Side-chain substitutions in a minibinder against a Streptomyces MmpS family protein

The target is an MmpS family membrane protein from Streptomyces, and the sequence used may represent one domain of it.

Target sequence: MSLQTRRRSRGTLYLALGGLAVACLGFGGGLWAKDHTVWFKRLRGGNAWFLTYQGGAVGGQGQATAVRYRFNPDSFQPVHHIARLGRTPLPWSAHALVNTGEVARVEVAPDAHTVATCRILLDDVRVVAEGRSPAPGRPAVCQVTTSSTPEKWPR

Starting binder, 66 residues: DDLELYHKVSYYVHYFYRYADEKEFEKAEKAFEIAKELLEIALKKGLNDLKIMKEKMEEFYKEINQ

The two are predicted to dock like this:
């Protein structure tokens, strides 16, 4: 190999490696920033998601005889609570905190002739779970397991 | 009741961290003051499972005001 060929080959290699390095740093930096944002929330505000539970009735309005939903009162502690509501007008909603890696769940038990619906929203915008009663008078159940990647939450 | 207080606390604590992360520090300050007041009420009522969150929130507030 001549010195000119080797030098030109090294120059081409530096440009190729530089381009690859910039691409890797851009992609890796994006992944790091995404992971750092979740990690940052874990260190600063705990590791939790702000969700909205919704209950509804086919036909627009109705009554639930019971509503139950799962939440975490403290984003720094792995303890959960089950909120238990009695008779509740539909439509209904509540905001709830659910820790990362925990199950967000809502159950809407309607009157005997009502088909209930439910939804779980992330940040009041994105529907991450939907459901409805399998039959009138039967509960509507919505559930999602949260993670650090909300784009990939199971539906 | 206690359930409503838990959710109001969670709401304002959440938005304090969110606004602070977004560098909306005026909104973060407003959310912090409300969250702090609600947490003080909750702890006086014996909702001691919120104690760590209050401590962590106040730690972070001090850090962002350095």

The site spans target strands (F50, Y69, F71, H81, A83, A96, L97), a loop (P73 to Q77) and a helix (F40, R44), with D123 on another loop. The binder meets it with helices 1 and 3 and the loop preceding helix 3. All structures and binding effects described here are computational predictions, not measurements. Substitutions always refer to the binder, and each variant is compared with the template, the best design up to that point.

1. Y17F+L50I increases predicted affinity. In helix 1, binder Y17 lies against target R44 and G45 and hydrogen-bonds to the R44 backbone. F17 gives up that bond, keeps the packing and also reaches target F76. Binder I50, like the leucine it replaces, touches target P73. As the binder repositions, its H14 moves from target F50 to L97, and its I52 gains a backbone hydrogen bond to target D74. This variant cannot separate the two substitutions, and both enter the template.

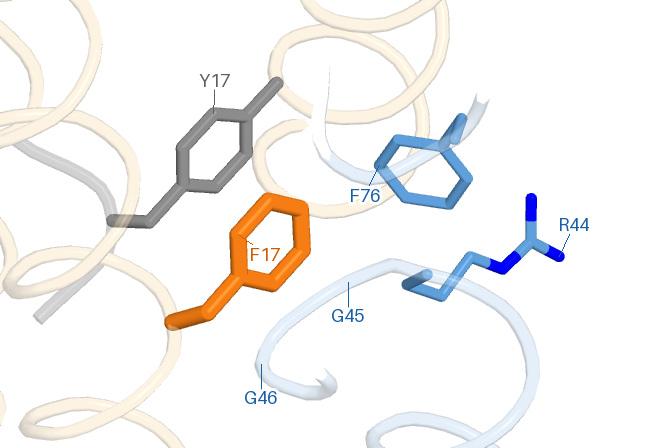
Y17F is shown with the old side chain in gray, the new one in orange, and target R44, G45, G46 and F76 in blue. Only one of the repeated predictions is pictured each time, with dashes for its possible hydrogen bonds; a bond that most other predictions lack is treated as absent in the text.

2. Y6S is strongly disfavored by the calculation. Binder Y6, in helix 1, rests against target F71, P73 and H81, and with serine there the complex cannot be modelled reliably. Serine keeps a hydroxyl but is probably too short to fill the space among these rings.

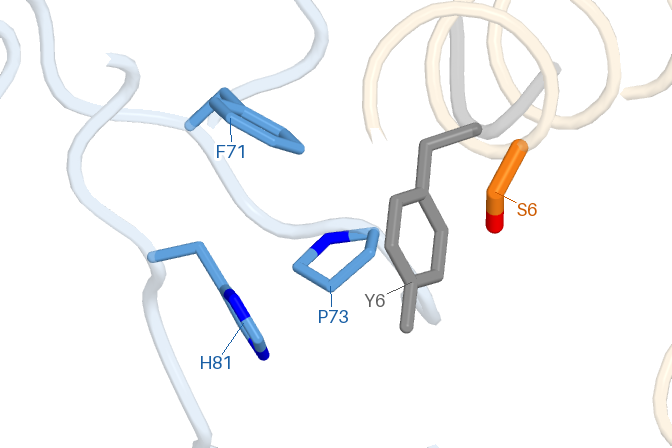
Y6S is shown beside target F71, P73 and H81.

3. With Y6N+D49E, predicted affinity decreases sharply. No dependable binding arrangement emerges. Asparagine removes the ring that meets target F71, P73 and H81, while glutamate lengthens the loop side chain that hydrogen-bonds to target H81. Loss of the ring could suffice, given variant 2, but D49E may contribute.

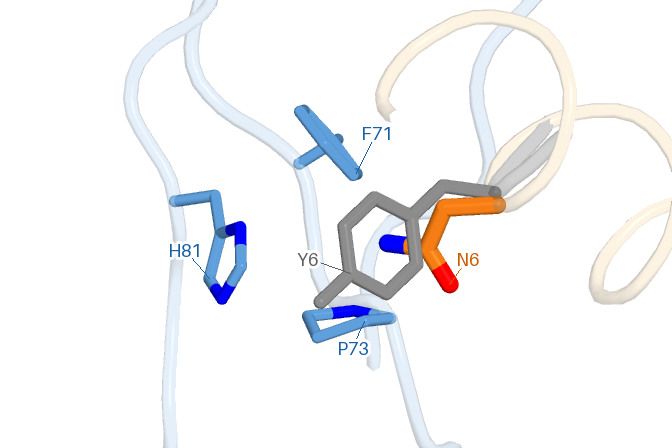
Y6N is superposed on the template's pose near target F71, P73 and H81.

4. Y6F causes a large decrease in predicted affinity. Phenylalanine still contacts target F71, P73 and H81, and in the altered pose binder D49 gains a backbone hydrogen bond to target Q77. These contacts do not explain the loss. The position appears to need both the ring and the hydroxyl of tyrosine, although no hydrogen bond to the target is seen for that hydroxyl.

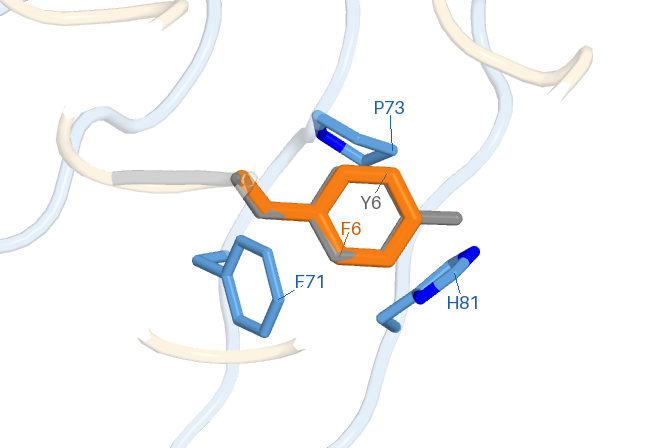
Y6F is shown with target F71, P73 and H81, the old binder superposed on the new pose.

5. The calculation disfavors H7N+I50Y. Binder H7, in helix 1, hydrogen-bonds to target Y69 and lies against Y69, F71 and A96. Asparagine keeps the bond and adds one to the target H95 backbone, but loses A96. Binder Y50 leaves target P73 without finding a lasting partner. In the displaced binder, H14 regains target F50, but F17 loses target R44 and F76, and D49 loses target H81. Poorer packing may outweigh the new bond, with either substitution responsible.

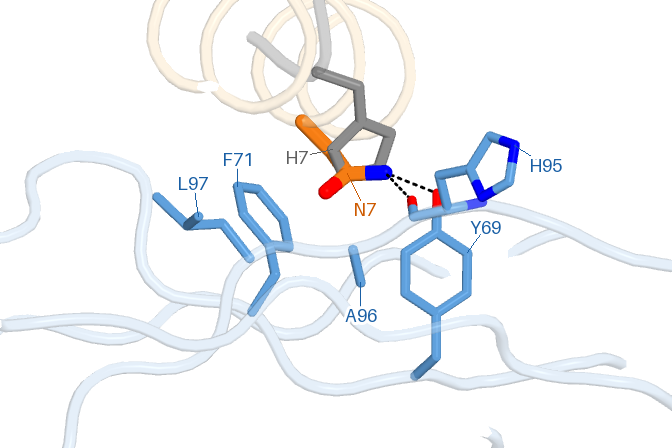
H7N is shown among target Y69, F71, H95, A96 and L97.

6. S10N decreases predicted affinity. Binder S10, in helix 1, touches target L97. Asparagine retains this contact, reaches target F50 and hydrogen-bonds to the target P73 backbone. The binder also moves, so the added contacts may come at the cost of a poorer overall fit around the larger side chain.

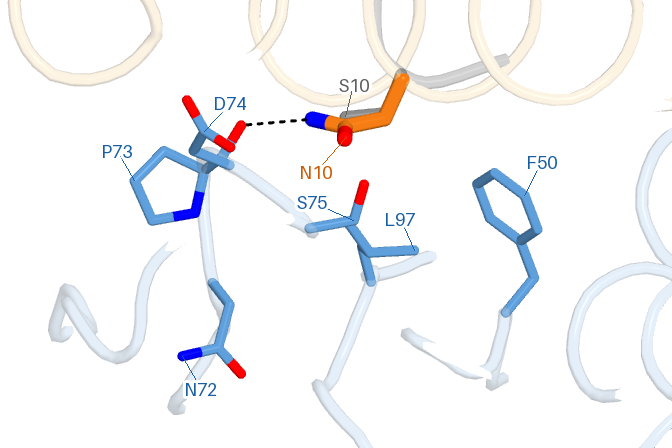
S10N is shown near target F50, P73 and L97, the old binder superposed on the new pose.

7. L3W+K51Y is disfavored by the calculation. At the start of helix 1, tryptophan meets target F71 and A83, as leucine does. Binder position 51, in helix 3, only grazes target D74 with either side chain. The binder reorients, its H7 reaching target H95 and its D21 pairing with target R44, while its F60 and E63 both lose R44. The bulky indole may drive this movement, but its effect is not isolated.

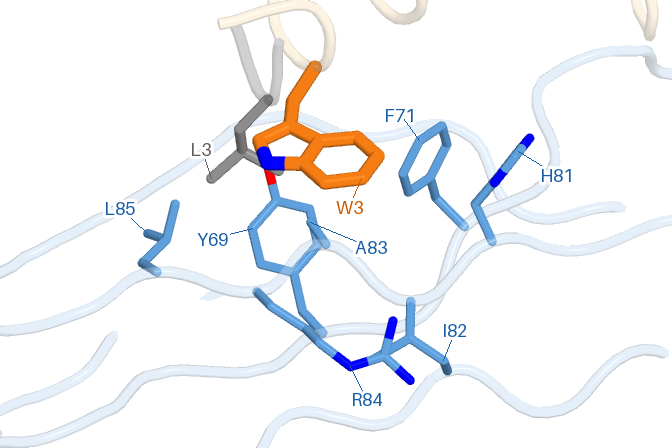
L3W is shown against target Y69, F71, A83 and L85.

8. Predicted affinity decreases with L3F+F60I. Binder F3 extends the leucine's contacts from target F71 and A83 to L85. In helix 3, binder F60 lies against target F40 and R44, whereas isoleucine reaches only R44. The changed pose brings binder H7 to target H95 and binder H14 to target F50. Losing the aromatic contact with F40 is a plausible cost, though L3F may share responsibility.

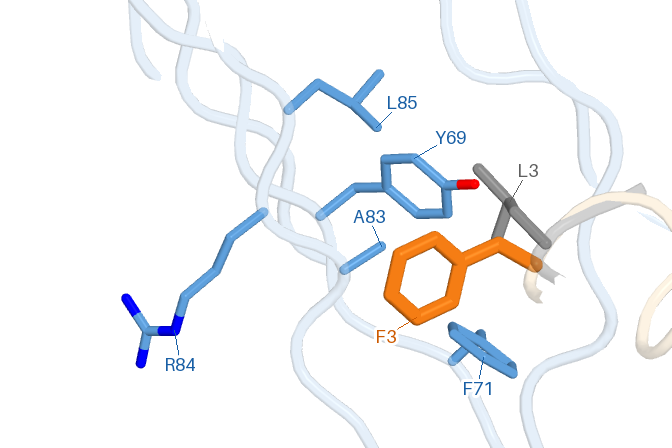
L3F is shown with target F71, A83 and L85, the old binder superposed on the new pose.

9. Y15W+F17D is heavily disfavored by the calculation. The binder's placement becomes uncertain. In the template's helix 1, Y15 contacts target F50, and F17 contacts target R44, G45 and F76. Aspartate could in principle pair with the arginine, but it removes a broad nonpolar surface, and tryptophan may crowd F50. Neither explanation is tested alone.

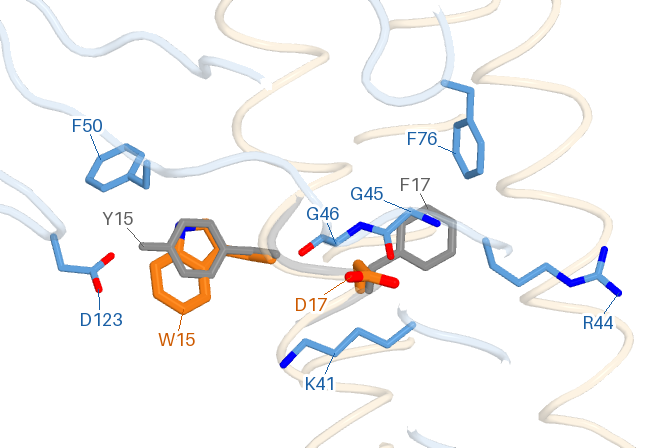
Y15W+F17D is superposed on the template's pose near target R44, G45, F50 and F76.

10. E63V increases predicted affinity. Binder E63, near the end of helix 3, forms a salt bridge with target R44. Valine makes no persistent contact with the target, and the binder settles differently. The contacts offer no direct explanation, although an exposed salt bridge often contributes little, and releasing it may allow a better fit elsewhere. V63 joins F17 and I50 in the template.

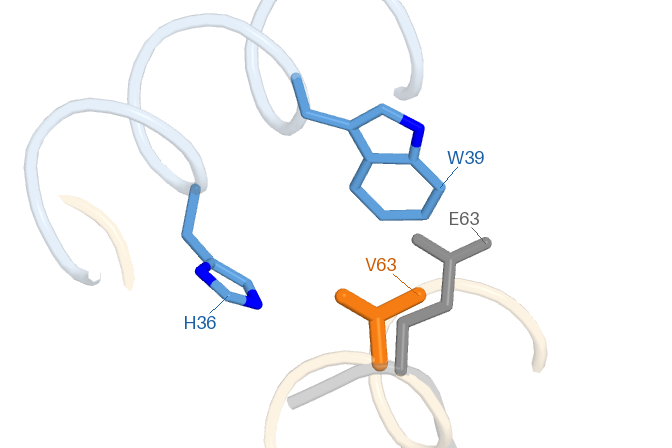
E63V is shown with target H36 and W39, the old binder superposed on the new pose.

11. For L3K, the decrease in predicted affinity is large. Binder L3 covers target F71 and A83, and the lysine variant yields no reliable model of the complex. A charged amine is probably a poor match for this nonpolar patch.

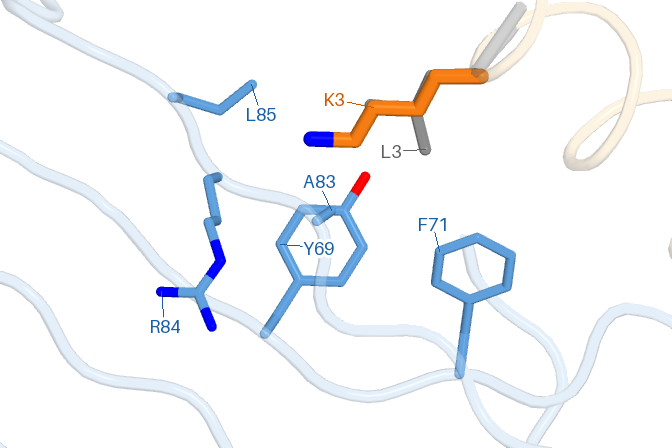
L3K is superposed on the template's pose near target F71, A83 and L85.

12. The calculation strongly disfavors F17Y. Binder F17 lies against target R44 and F76. Tyrosine restores the hydrogen bond to the R44 backbone and touches target G45, but loses F76. Binder I52 picks up F76 instead, and binder H14 loses target L97. This single substitution shows the template's preference for phenylalanine, perhaps because the hydroxyl keeps the ring from seating against F76.

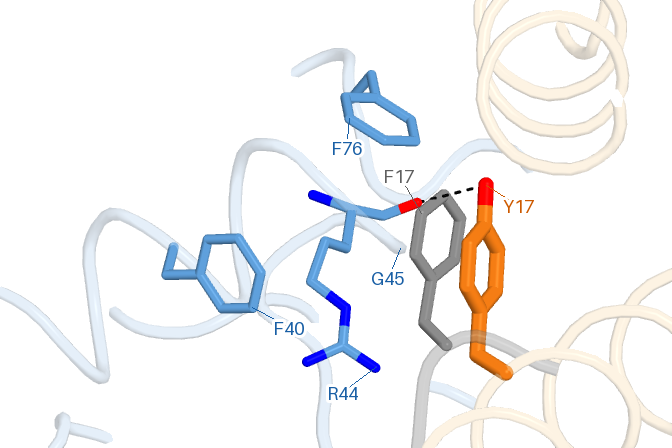
F17Y is shown among target F40, R44, G45 and F76.

13. K8E+E37Q sharply decreases predicted affinity. Neither binder K8 in helix 1 nor binder E37 in helix 2 has a consistent target partner, yet the variant cannot be placed with confidence. Direct contacts do not account for this, and altered charge balance or binder stability remains conjecture.

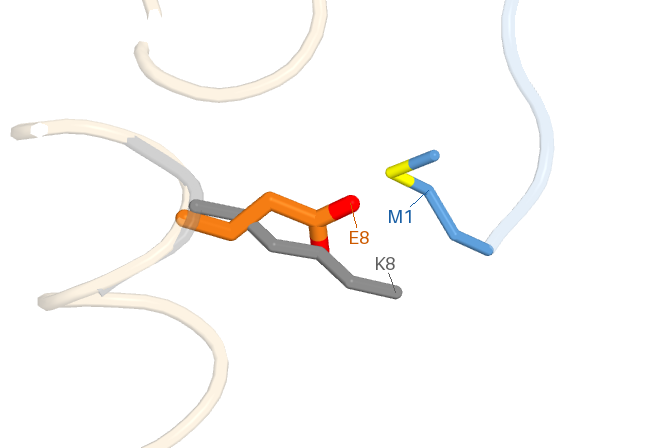
K8E is superposed on the template's pose, with target M1 drawn.

14. Predicted affinity decreases markedly with F17Y+I50L, which reverses variant 1 while retaining V63. Binder L50 keeps the contact with target P73. Binder Y17 meets target R44 and G45 in a changed pose, but again misses F76. F17Y could explain the result, given variant 12, leaving the merit of isoleucine over leucine unresolved.

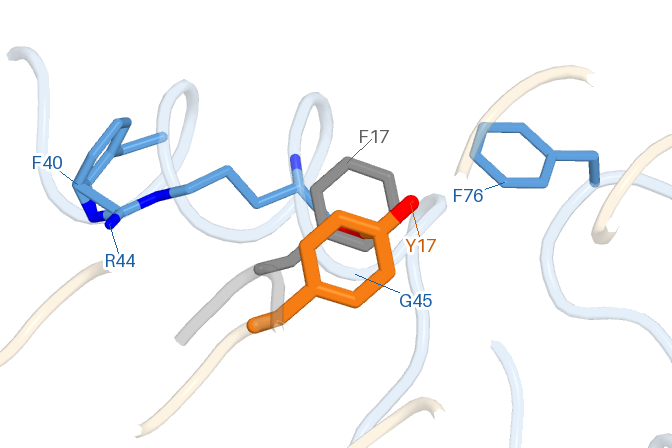
F17Y is shown alongside target F40, R44, G45 and F76.

15. F17Y+D49E is strongly disfavored by the calculation. Binder Y17 leaves target R44 and only brushes F40 and F76. Binder E49 preserves the hydrogen bond to target H81 and adds contact with P73. As in variant 12, binder I52 gains target F76 and binder H14 loses target L97. The tyrosine is the likelier cause, and the longer acid does not compensate.

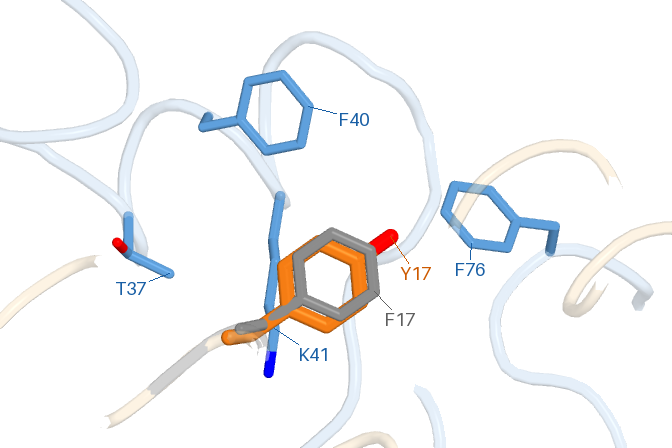
F17Y is shown near target F40, K41 and F76, the old binder superposed on the new pose.

16. S10L+R18K produces a large decrease in predicted affinity. No credible complex is obtained. Leucine adds bulk where binder S10 meets target L97, which may repeat the difficulty inferred in variant 6. Lysine retains the charge of binder R18 but lacks the guanidinium group that pairs with target D123. Either change could matter.

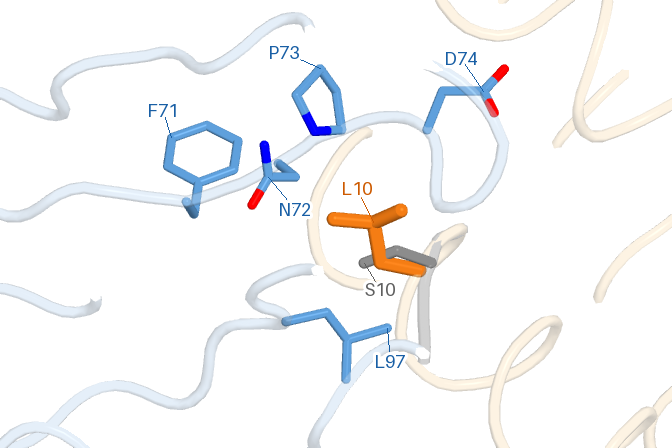
S10L is superposed on the template's pose near target F71, P73, D74 and L97.

The best design overall is variant 10, carrying Y17F+L50I+E63V. Its interface is modelled with confidence, and its predicted affinity is far higher than that of the starting binder.

Final binder: DDLELYHKVSYYVHYFFRYADEKEFEKAEKAFEIAKELLEIALKKGLNDIKIMKEKMEEFYKVINQ

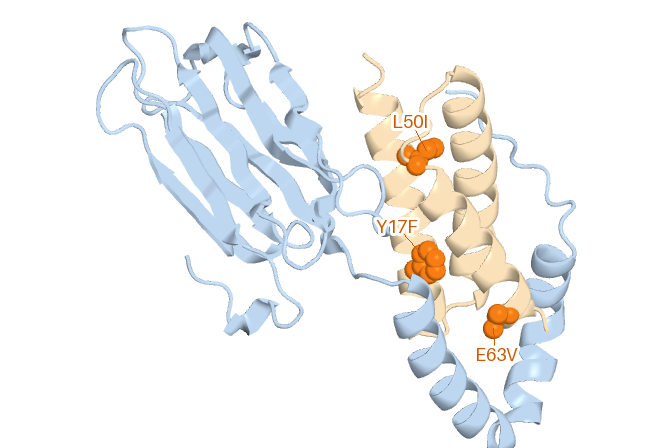
The final complex is shown with the target in pale blue, the binder in pale orange and the substituted side chains as orange spheres.

Against this target, the predictions favor closely fitted nonpolar and aromatic side chains along binder helix 1. Single substitutions give the clearest evidence: leucine over lysine at 3, against target F71 and A83; tyrosine over serine or phenylalanine at 6, against target F71, P73 and H81; serine over asparagine at 10, beside target L97; and phenylalanine over tyrosine at 17, against target R44 and F76. In helix 3, valine is favored over glutamate at 63, despite the lost salt bridge.

Paired substitutions give weaker support for keeping binder H7 at target Y69, Y15 at target F50, R18 at target D123, D49 at target H81, an aliphatic residue 50 at target P73, and F60 at target F40. Binder I52, M53 and K56 engage the target loop from D74 to Q77 but are not varied. The predictions argue against charge at binder position 3, trimming the tyrosine at 6, extra bulk at 10 and a polar group at 17, even where a substitution adds a hydrogen bond.